# Nanobody recognition of a non-heme chloroperoxidase

The target is a non-heme chloroperoxidase from Flavobacteriaceae.

Target sequence: MIILAVPPDDLFKGMENGIKNDRAGFLKGFGSGFVNYEENKERISQAQLDYNFQIALDASPKGTLDCINAFGRTDLRDALKKIDVPTLFIHGDTDNIVPIEPSSKQGHSIVKDSKLEIIKDAPHGLYVTHKDEVNKILLDFIK

Starting nanobody sequence: QVQLQESGGGLVQPGGSLRLSCAASGTPFSLNSLGWYRQAPGKERELVASIFVLGYTYYAESVEGRFTISRDNVKNTLYLQMNSLKPEDTAMYYCRDYRYKSWGQGTQVTVSS

Computed backbone of the complex, before any changes:
């Protein structure tokens, strides 16, 4: 994932406000968007969505924000140029959490010996919703 | 049923500023990552800026430091503040909702002396 660093205040402000106002509501909306639940109801059960929501509620809000801040401040473009092994990018073209164009498509354009496998209509949580497709792609790549 | 409508384009002198807006219906922007793209005559459509649902932003190198993407979740509107405009910024500008692969109709920005 290739994301230019953002100022820490801008990064945390939207999440902080959502968590302060209604943490459960915020996490539920985020979890639904993680798998594009409305478009993938036949691929992921409500029980799985509820389970993931409970796990998110148990996570430290401070620890989560600190990891996101550290993650978002890293420009990996120069490191990607140094990769000289076969590399696979798997991305959904409806990924609502990390859009494909500023991320996997940029990485694919930088890493010389790489493949980009796009799963049509797949969300960010594509290994949950599209696990058979992901598994086939992975097996094909390692063979 | 997602509809996107851009506005705020126009003719401006080099060094000037414009603010583009994109209003949405059929989806709450607060749950979606969004982007601005542009297409100059004779060129392919290119990514200008993205704002992620988690608040991260991405800017193309050619606009970094001059353009600012933002959104107002109450108004369900995406913005692009364009400062220090150059003739090379002349293009049709489109907003995009990444969840639904939706595009607006575009708004023309012309920067000319």
């Amino acid at each position: 994932m290739i994301i230019l660093a953002v100022p820490p205040d801008d990064l945390f402000k939207g999440m902080e406000n959502g968590i302060k106002n209604d943490r459960a509501g915020f996490l539920k909306g985020f979890g639904s968007g993680f798998v594009n639940y409305e478009e993938n109801k036949e691929r992921i059960s409500q029980a799985q969505l509820d389970y993931n929501f409970q796990i998110a509620l148990d996570a430290s809000p401070k620890g989560t924000l600190d990891c996101i801040n550290a993650f978002g401040r890293t420009d990996l473009r120069d490191a990607l140029k140094k990769i000289d092994v076969p590399t696979l990018f798997i991305h959904g073209d409806t990924d609502n959490i990390v859009p494909i164009e500023p991320s996997s498509k940029q990485g694919h354009s930088i890493v010389k010996d790489s493949k980009l496998e796009i799963i049509k209509d797949a969300p960010h949580g594509l290994y949950v919703t599209h696990k058979d497709e992901v598994n086939k792609i992975l097996l094909d790549f390692i063979k | 049923q997602v509809q996107l409508q851009e506005s705020g384009g126009g003719l401006v002198q080099p060094g000037g500023s414009l603010r583009l807006s994109c209003a949405a219906s059929g989806t709450p922007f607060s749950l979606n990552s969004l982007g601005w793209y542009r297409q100059a005559p004779g060129k392919e459509r290119e990514l200008v800026a993205s704002i992620f649902v988690l608040g991260y932003t991405y800017y193309a190198e050619s606009v970094e430091g001059r353009f600012t993407i933002s959104r107002d979740n109450v108004k369900n509107t995406l913005y692009l503040q364009m400062n220090s405009l150059k003739p090379e910024d002349t293009a049709m500008y489109y907003c995009r909702d990444y969840r639904y692969k939706s595009w607006g109709q575009g708004t023309q920005v012309t920067v000319s002396s």

All structures and outcomes described here are computed, and none is measured.

## 1. Variant L31G/Y58N/K101R

With L31G/Y58N/K101R present, the binder's hold on the target is predicted to loosen greatly. In the starting binder, Leu31 forms a backbone hydrogen bond to target Asn96, Tyr58 rests on target Pro102, and Lys101 makes salt bridges with target Asp93 and Asp121. The variant cannot be placed reliably, so no single edit can be blamed.

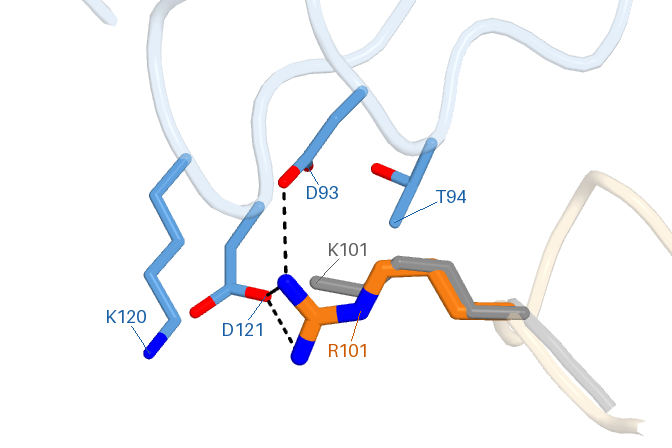
K101R, with the old side chain gray, the new one orange, and target Asp93, Thr94, Lys120 and Asp121 blue. Dashes in these pictures mark polar contacts in a single prediction; some don't hold up in repeat predictions, and the text doesn't count them.

## 2. Variant Y56L/T57M/R99Y

Against the starting design, Y56L/T57M/R99Y likely loses on binding. It removes the binder's Tyr56 ring from target Ile3, Ile68 and Gly72, along with the Arg99 charge that pairs with target Glu39. Binder Thr57 has little contact to lose. Where the replacements settle is uncertain.

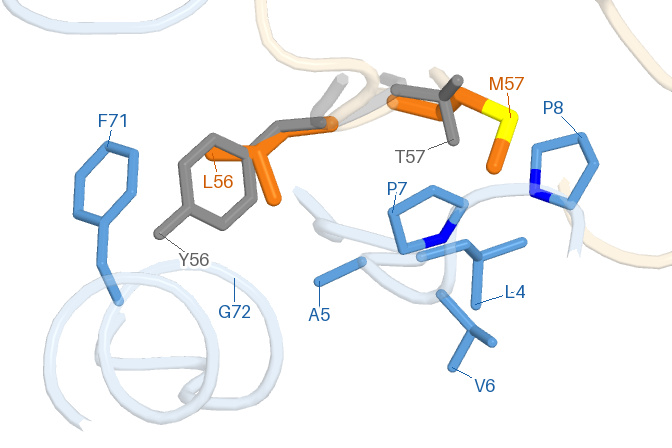
Y56L/T57M beside target Leu4 to Pro8, Phe71 and Gly72.

## 3. Variant T57V/K101N

With T57V/K101N, binding is expected to increase, making this the best design so far. Binder position 57, in CDR2, still only grazes the target. In CDR3, Asn101 keeps contact with target Thr94 and gives up the lysine's salt bridges, but also removes a positive charge near target Lys120. That relief may help, as may new packing of binder Leu54 on target Phe71, although neither edit is tested alone.

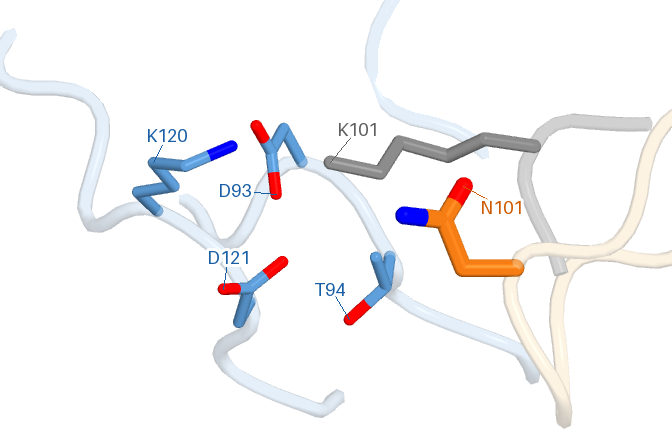
K101N among target Asp93, Thr94, Lys120 and Asp121.

## 4. Variant F52Y/V57I

In predicted binding, F52Y/V57I is a large step backward from the best design so far. Binder Phe52, in CDR2, lies against nonpolar target Ile3, Val98, Pro99 and Pro102, where a hydroxyl may be costly to bury. The variant has no dependable modelled position, however, and the larger Ile57 could contribute.

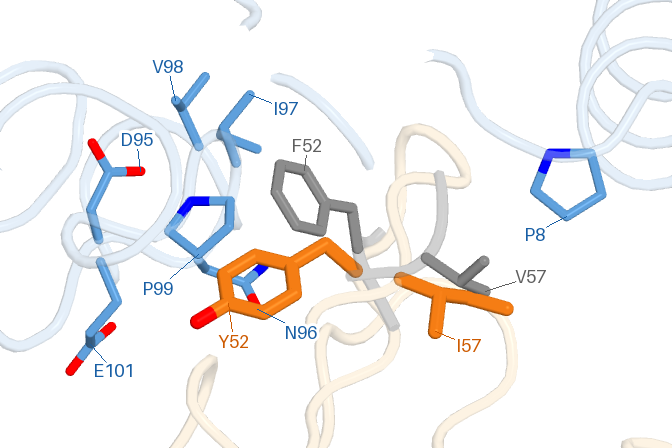
F52Y/V57I with target Pro8, Asp95 to Pro99, and Glu101.

## 5. Variant F52M/L54I/R99K

The F52M/L54I/R99K variant is predicted to lose much affinity. Besides removing the binder's Phe52 ring, it reshapes Leu54, which meets target Met15, Phe30 and Phe71, and replaces Arg99, which bonds to target Ser32 and Glu38. The new contacts are unresolved, but because hydrophobicity and charge are broadly preserved, the loss suggests that shape matters.

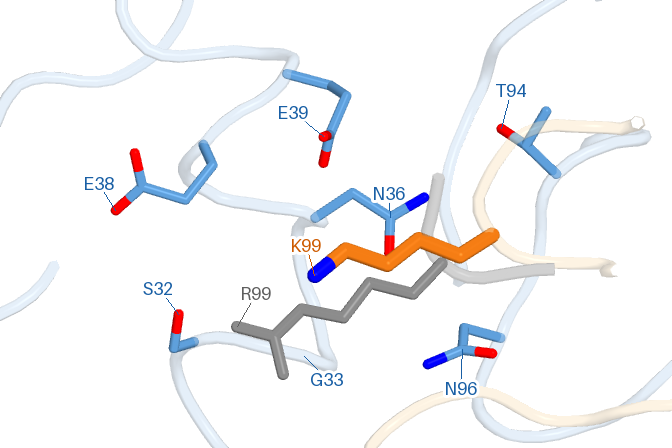
R99K near target Ser32, Gly33, Glu38, Glu39 and Asn96.

## 6. Variant Y56A/N101G

With Y56A/N101G, modelled binding suffers. Binder Tyr56 spreads over target Ile3, Pro7, Phe12, Phe71 and Gly72, whereas alanine merely brushes the last two. Glycine at binder position 101 lets go of target Thr94. The lost packing plausibly outweighs salt bridges regained elsewhere.

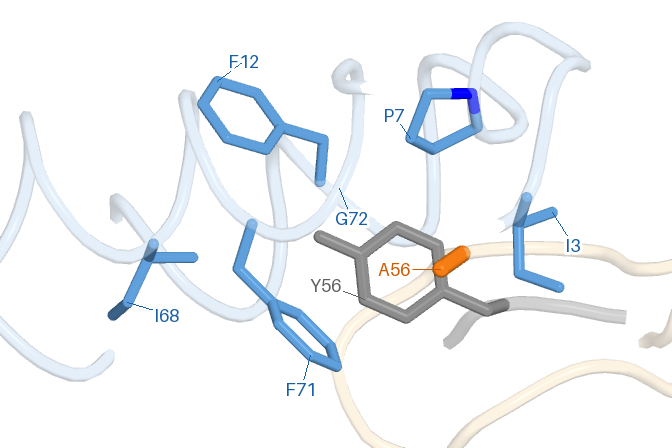
Y56A facing target Ile3, Pro7, Phe12, Ile68, Phe71 and Gly72.

## 7. Variant S33A/V57Y/R96K

When S33A/V57Y/R96K is present, the binder's hold is expected to loosen. In CDR1, Ala33 lacks the hydroxyl that bonds to the backbone of target Asn96. In CDR3, Lys96 trades arginine's hydrogen bond to the target Asp93 backbone for a salt bridge with target Glu101, while binder Tyr57 only skims the surface. The missing hydrogen bonds may explain the decline.

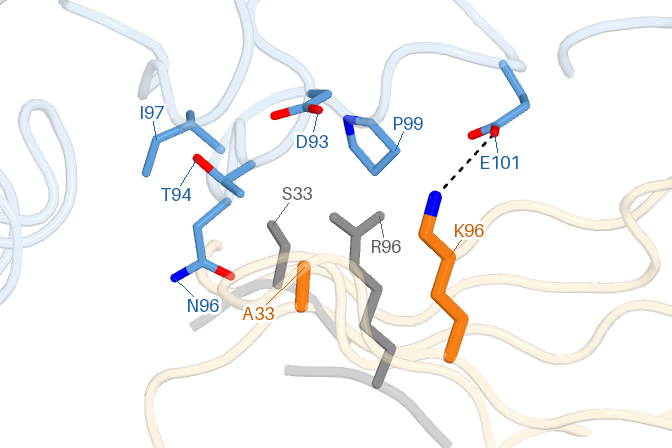
S33A/R96K beside target Asp93, Asn96, Pro99 and Glu101.

## 8. Variant L54W/R99L

Against the best design so far, L54W/R99L likely loses heavily on binding. Tryptophan may crowd the space binder Leu54 occupies among target Met15, Phe30 and Phe71. Binder Leu99 cannot reproduce arginine's polar bonds to target Ser32 and Glu38. Without a trustworthy model of the complex, both explanations are tentative.

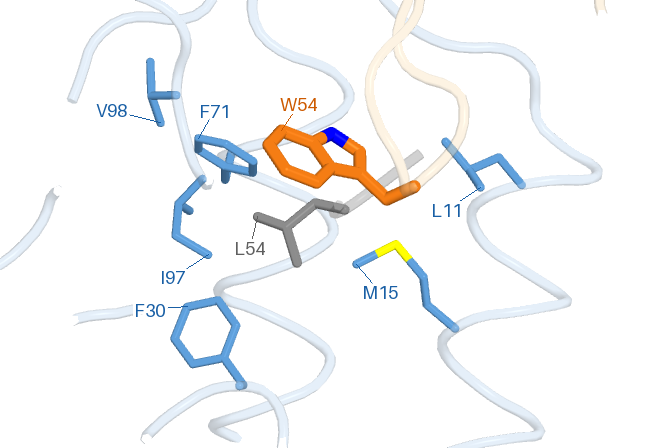
L54W among target Leu11, Met15, Phe30, Phe71, Ile97 and Val98.

## 9. Variant Y56K/Y58V/Y59M

With Y56K/Y58V/Y59M, binding is expected to increase, and all three CDR2 edits are carried forward. Binder Lys56 gives up tyrosine's contacts with target Ile3, Pro7 and Phe12, but lies along target Leu4, Phe71 and Gly72 and hydrogen-bonds to the backbone of target Phe71 and Thr74. A long nonpolar stem ending in a hydrogen-bond donor seems suited to this surface.

Binder Val58 keeps target Pro102 and adds Ile2. Binder position 59, previously without lasting contact, now meets target Ala5 and pairs backbones with target Ile3. Any of these changes could supply the gain.

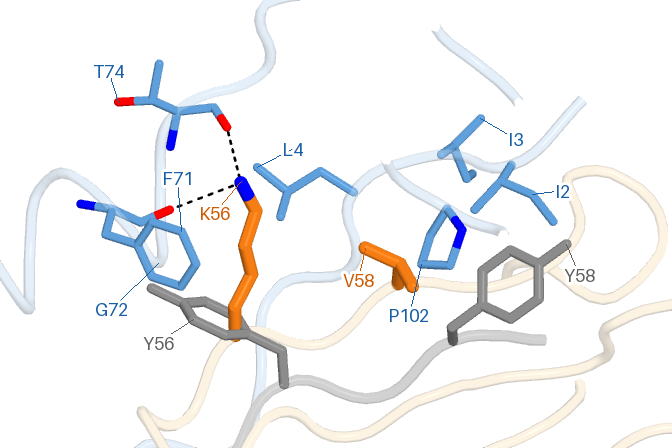
Y56K/Y58V with target Ile2 to Leu4, Phe71, Gly72, Thr74 and Pro102.

## 10. Variant V57T/V58Y

In computed binding, V57T/V58Y, which restores two starting residues, is a step backward. In the best design so far, binder Val57 rests on target Ala5 and Pro7 and shares a backbone hydrogen bond with that alanine, whereas threonine makes only glancing contact. Binder Tyr58 keeps target Pro102 but exchanges Ile2 for Gln106. Poorer engagement of the target's N-terminal segment is a plausible cause.

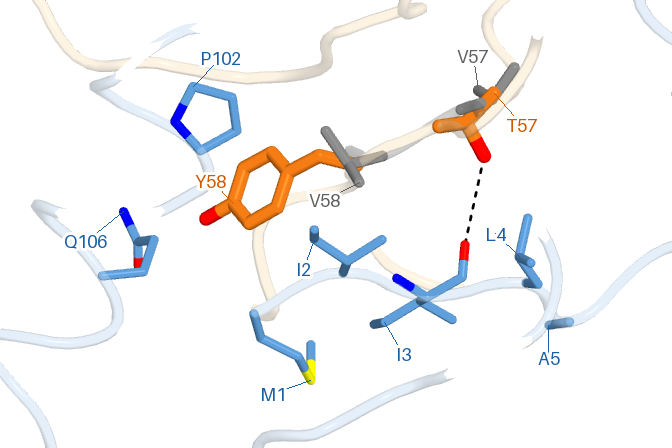
V57T/V58Y beside target Met1 to Ala5, Pro102 and Gln106.

## 11. Variant S33D

The S33D variant is predicted to lose affinity sharply. Binder Ser33 hydrogen-bonds to the backbone of target Asn96 and sits against target Pro99. Aspartate is larger, charged and unable to donate the same bond. Its placement is uncertain, but this lone edit suggests a need for a small, neutral donor.

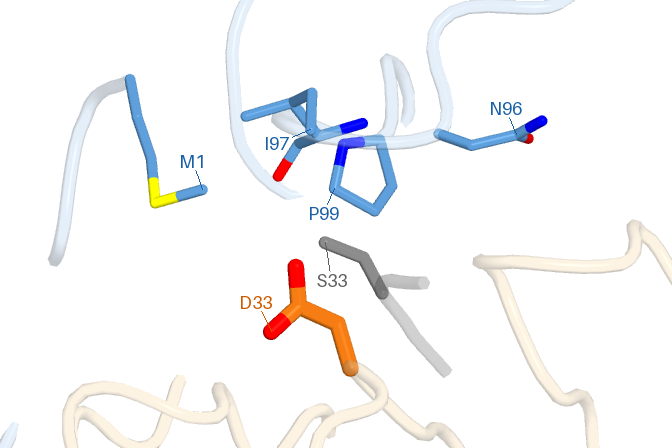
S33D near target Met1, Asn96, Ile97 and Pro99.

## 12. Variant S33N/N101S

With S33N/N101S, predicted binding suffers badly. Binder Asn101 has only slight contact with target Asp93 and Thr94 at this stage, so suspicion falls on binder position 33. Asparagine can donate a hydrogen bond but may be too bulky beside target Asn96. No reliable arrangement emerges, and the two effects cannot be separated.

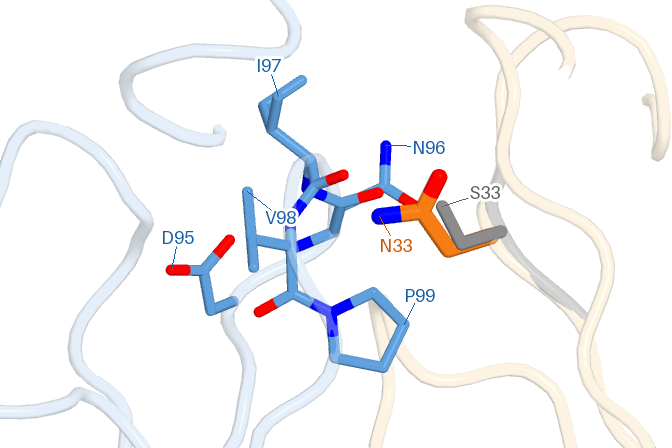
S33N, with the variant overlaid on the earlier design's position, beside target Asp95 to Pro99.

## 13. Variant N32V

Provided N32V is present, the binder's hold is predicted to tighten, and the edit is kept. Both asparagine and valine at this CDR1 position merely brush target Asn96, so direct contacts do not explain the gain. Nearby, binder Leu31 gains target Phe26 while losing its bond to target Asn96, and binder Ser33 pairs backbones with that asparagine. The branched valine may favor a better-fitting loop shape.

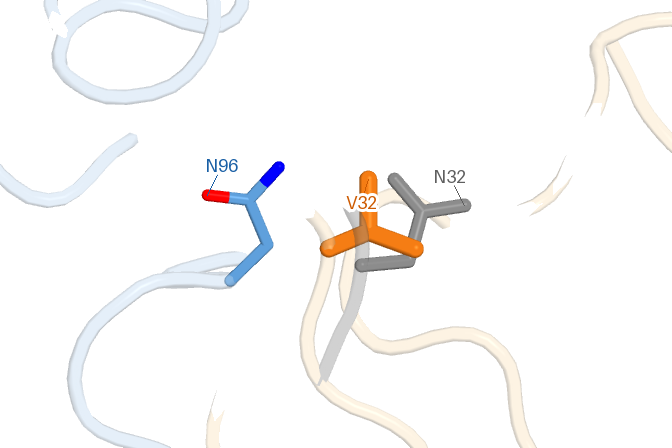
N32V beside target Asn96.

## 14. Variant G55R/R96E/Y98K

Against the best design so far, G55R/R96E/Y98K likely loses on binding by a wide margin. Binder Arg96 bonds to the target Asp93 backbone and pairs with target Glu101, so glutamate there could be repelled. Y98K removes a ring from target Asn96 and Pro99, and G55R adds bulk and charge near nonpolar target Leu11, Phe12 and Met15. The variant's placement is too uncertain to distinguish these causes.

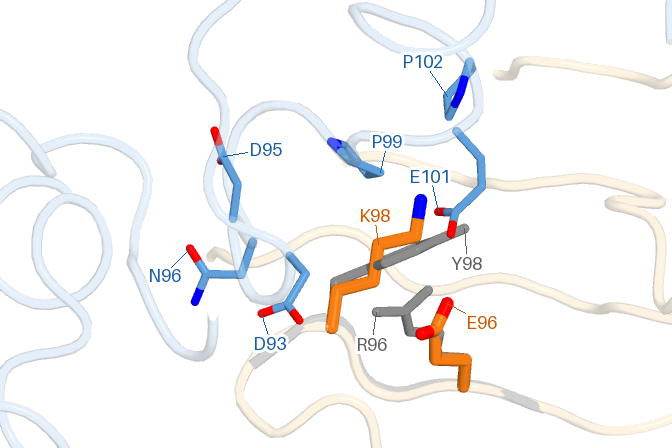
R96E/Y98K, with the variant overlaid on the earlier design's position, near target Asp93, Asn96, Pro99 and Glu101.

## 15. Variant L54D

With L54D, binding is expected to decrease steeply. Binder Leu54 nestles against target Phe30, Ile68 and Phe71, while aspartate contacts target Met15 and Phe71. The likely cost is that of drawing a carboxylate out of water into a hydrophobic patch with no compensating charge.

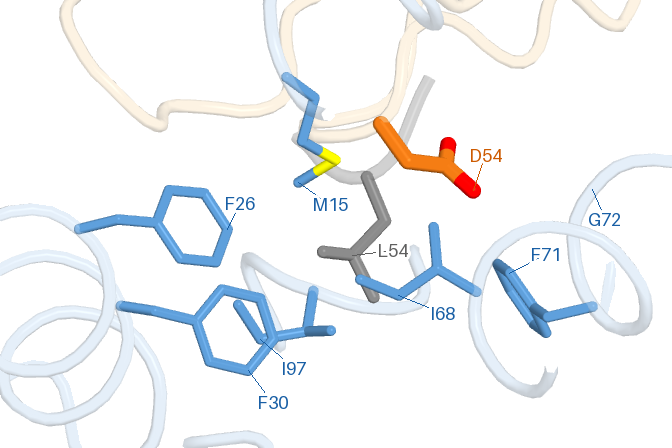
L54D among target Met15, Phe26, Phe30, Ile68 and Phe71.

## The resulting design

The best design overall is variant 13, which carries N32V/Y56K/T57V/Y58V/Y59M/K101N and is predicted to bind far better than the start, through a confidently modelled interface.

Final sequence: QVQLQESGGGLVQPGGSLRLSCAASGTPFSLVSLGWYRQAPGKERELVASIFVLGKVVMAESVEGRFTISRDNVKNTLYLQMNSLKPEDTAMYYCRDYRYNSWGQGTQVTVSS

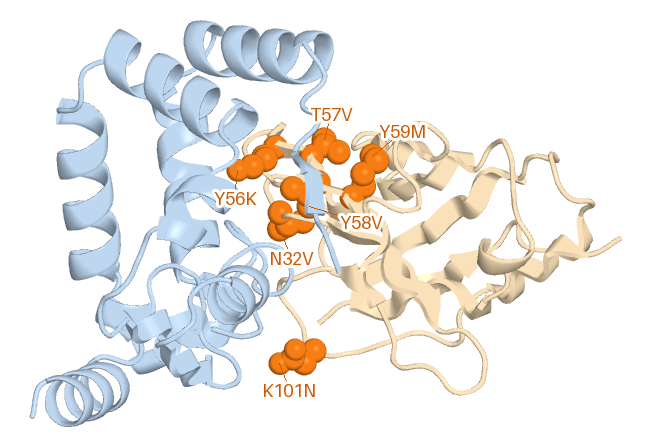
The whole final complex, with the target pale blue, the binder pale orange, and side chains that differ from the start as orange spheres.

The predictions favor a hydrophobic CDR2 center, with binder Phe52 against target Phe71, Val98, Pro99 and Pro102, and binder Leu54 against target Phe30, Ile68 and Phe71. Beside it, they favor a binder lysine at 56 that reaches the target backbone, valines at 57 and 58, and methionine at 59, all tested only in combinations.

In CDR1, they favor valine at 32 and a small serine donor at 33 for the target Asn96 backbone. In CDR3, the favored arrangement has Arg96 pairing with target Glu101, Tyr98 covering target Pro99, Arg99 against target Asn96, and a neutral Asn101 hydrogen-bonding to target Asp93 and Asp121.

The clearest thing to avoid is aspartate at binder position 33 or 54. Every variant replacing binder Phe52, Arg96, Tyr98 or Arg99 is also predicted to bind worse, although accompanying edits leave the individual costs unknown.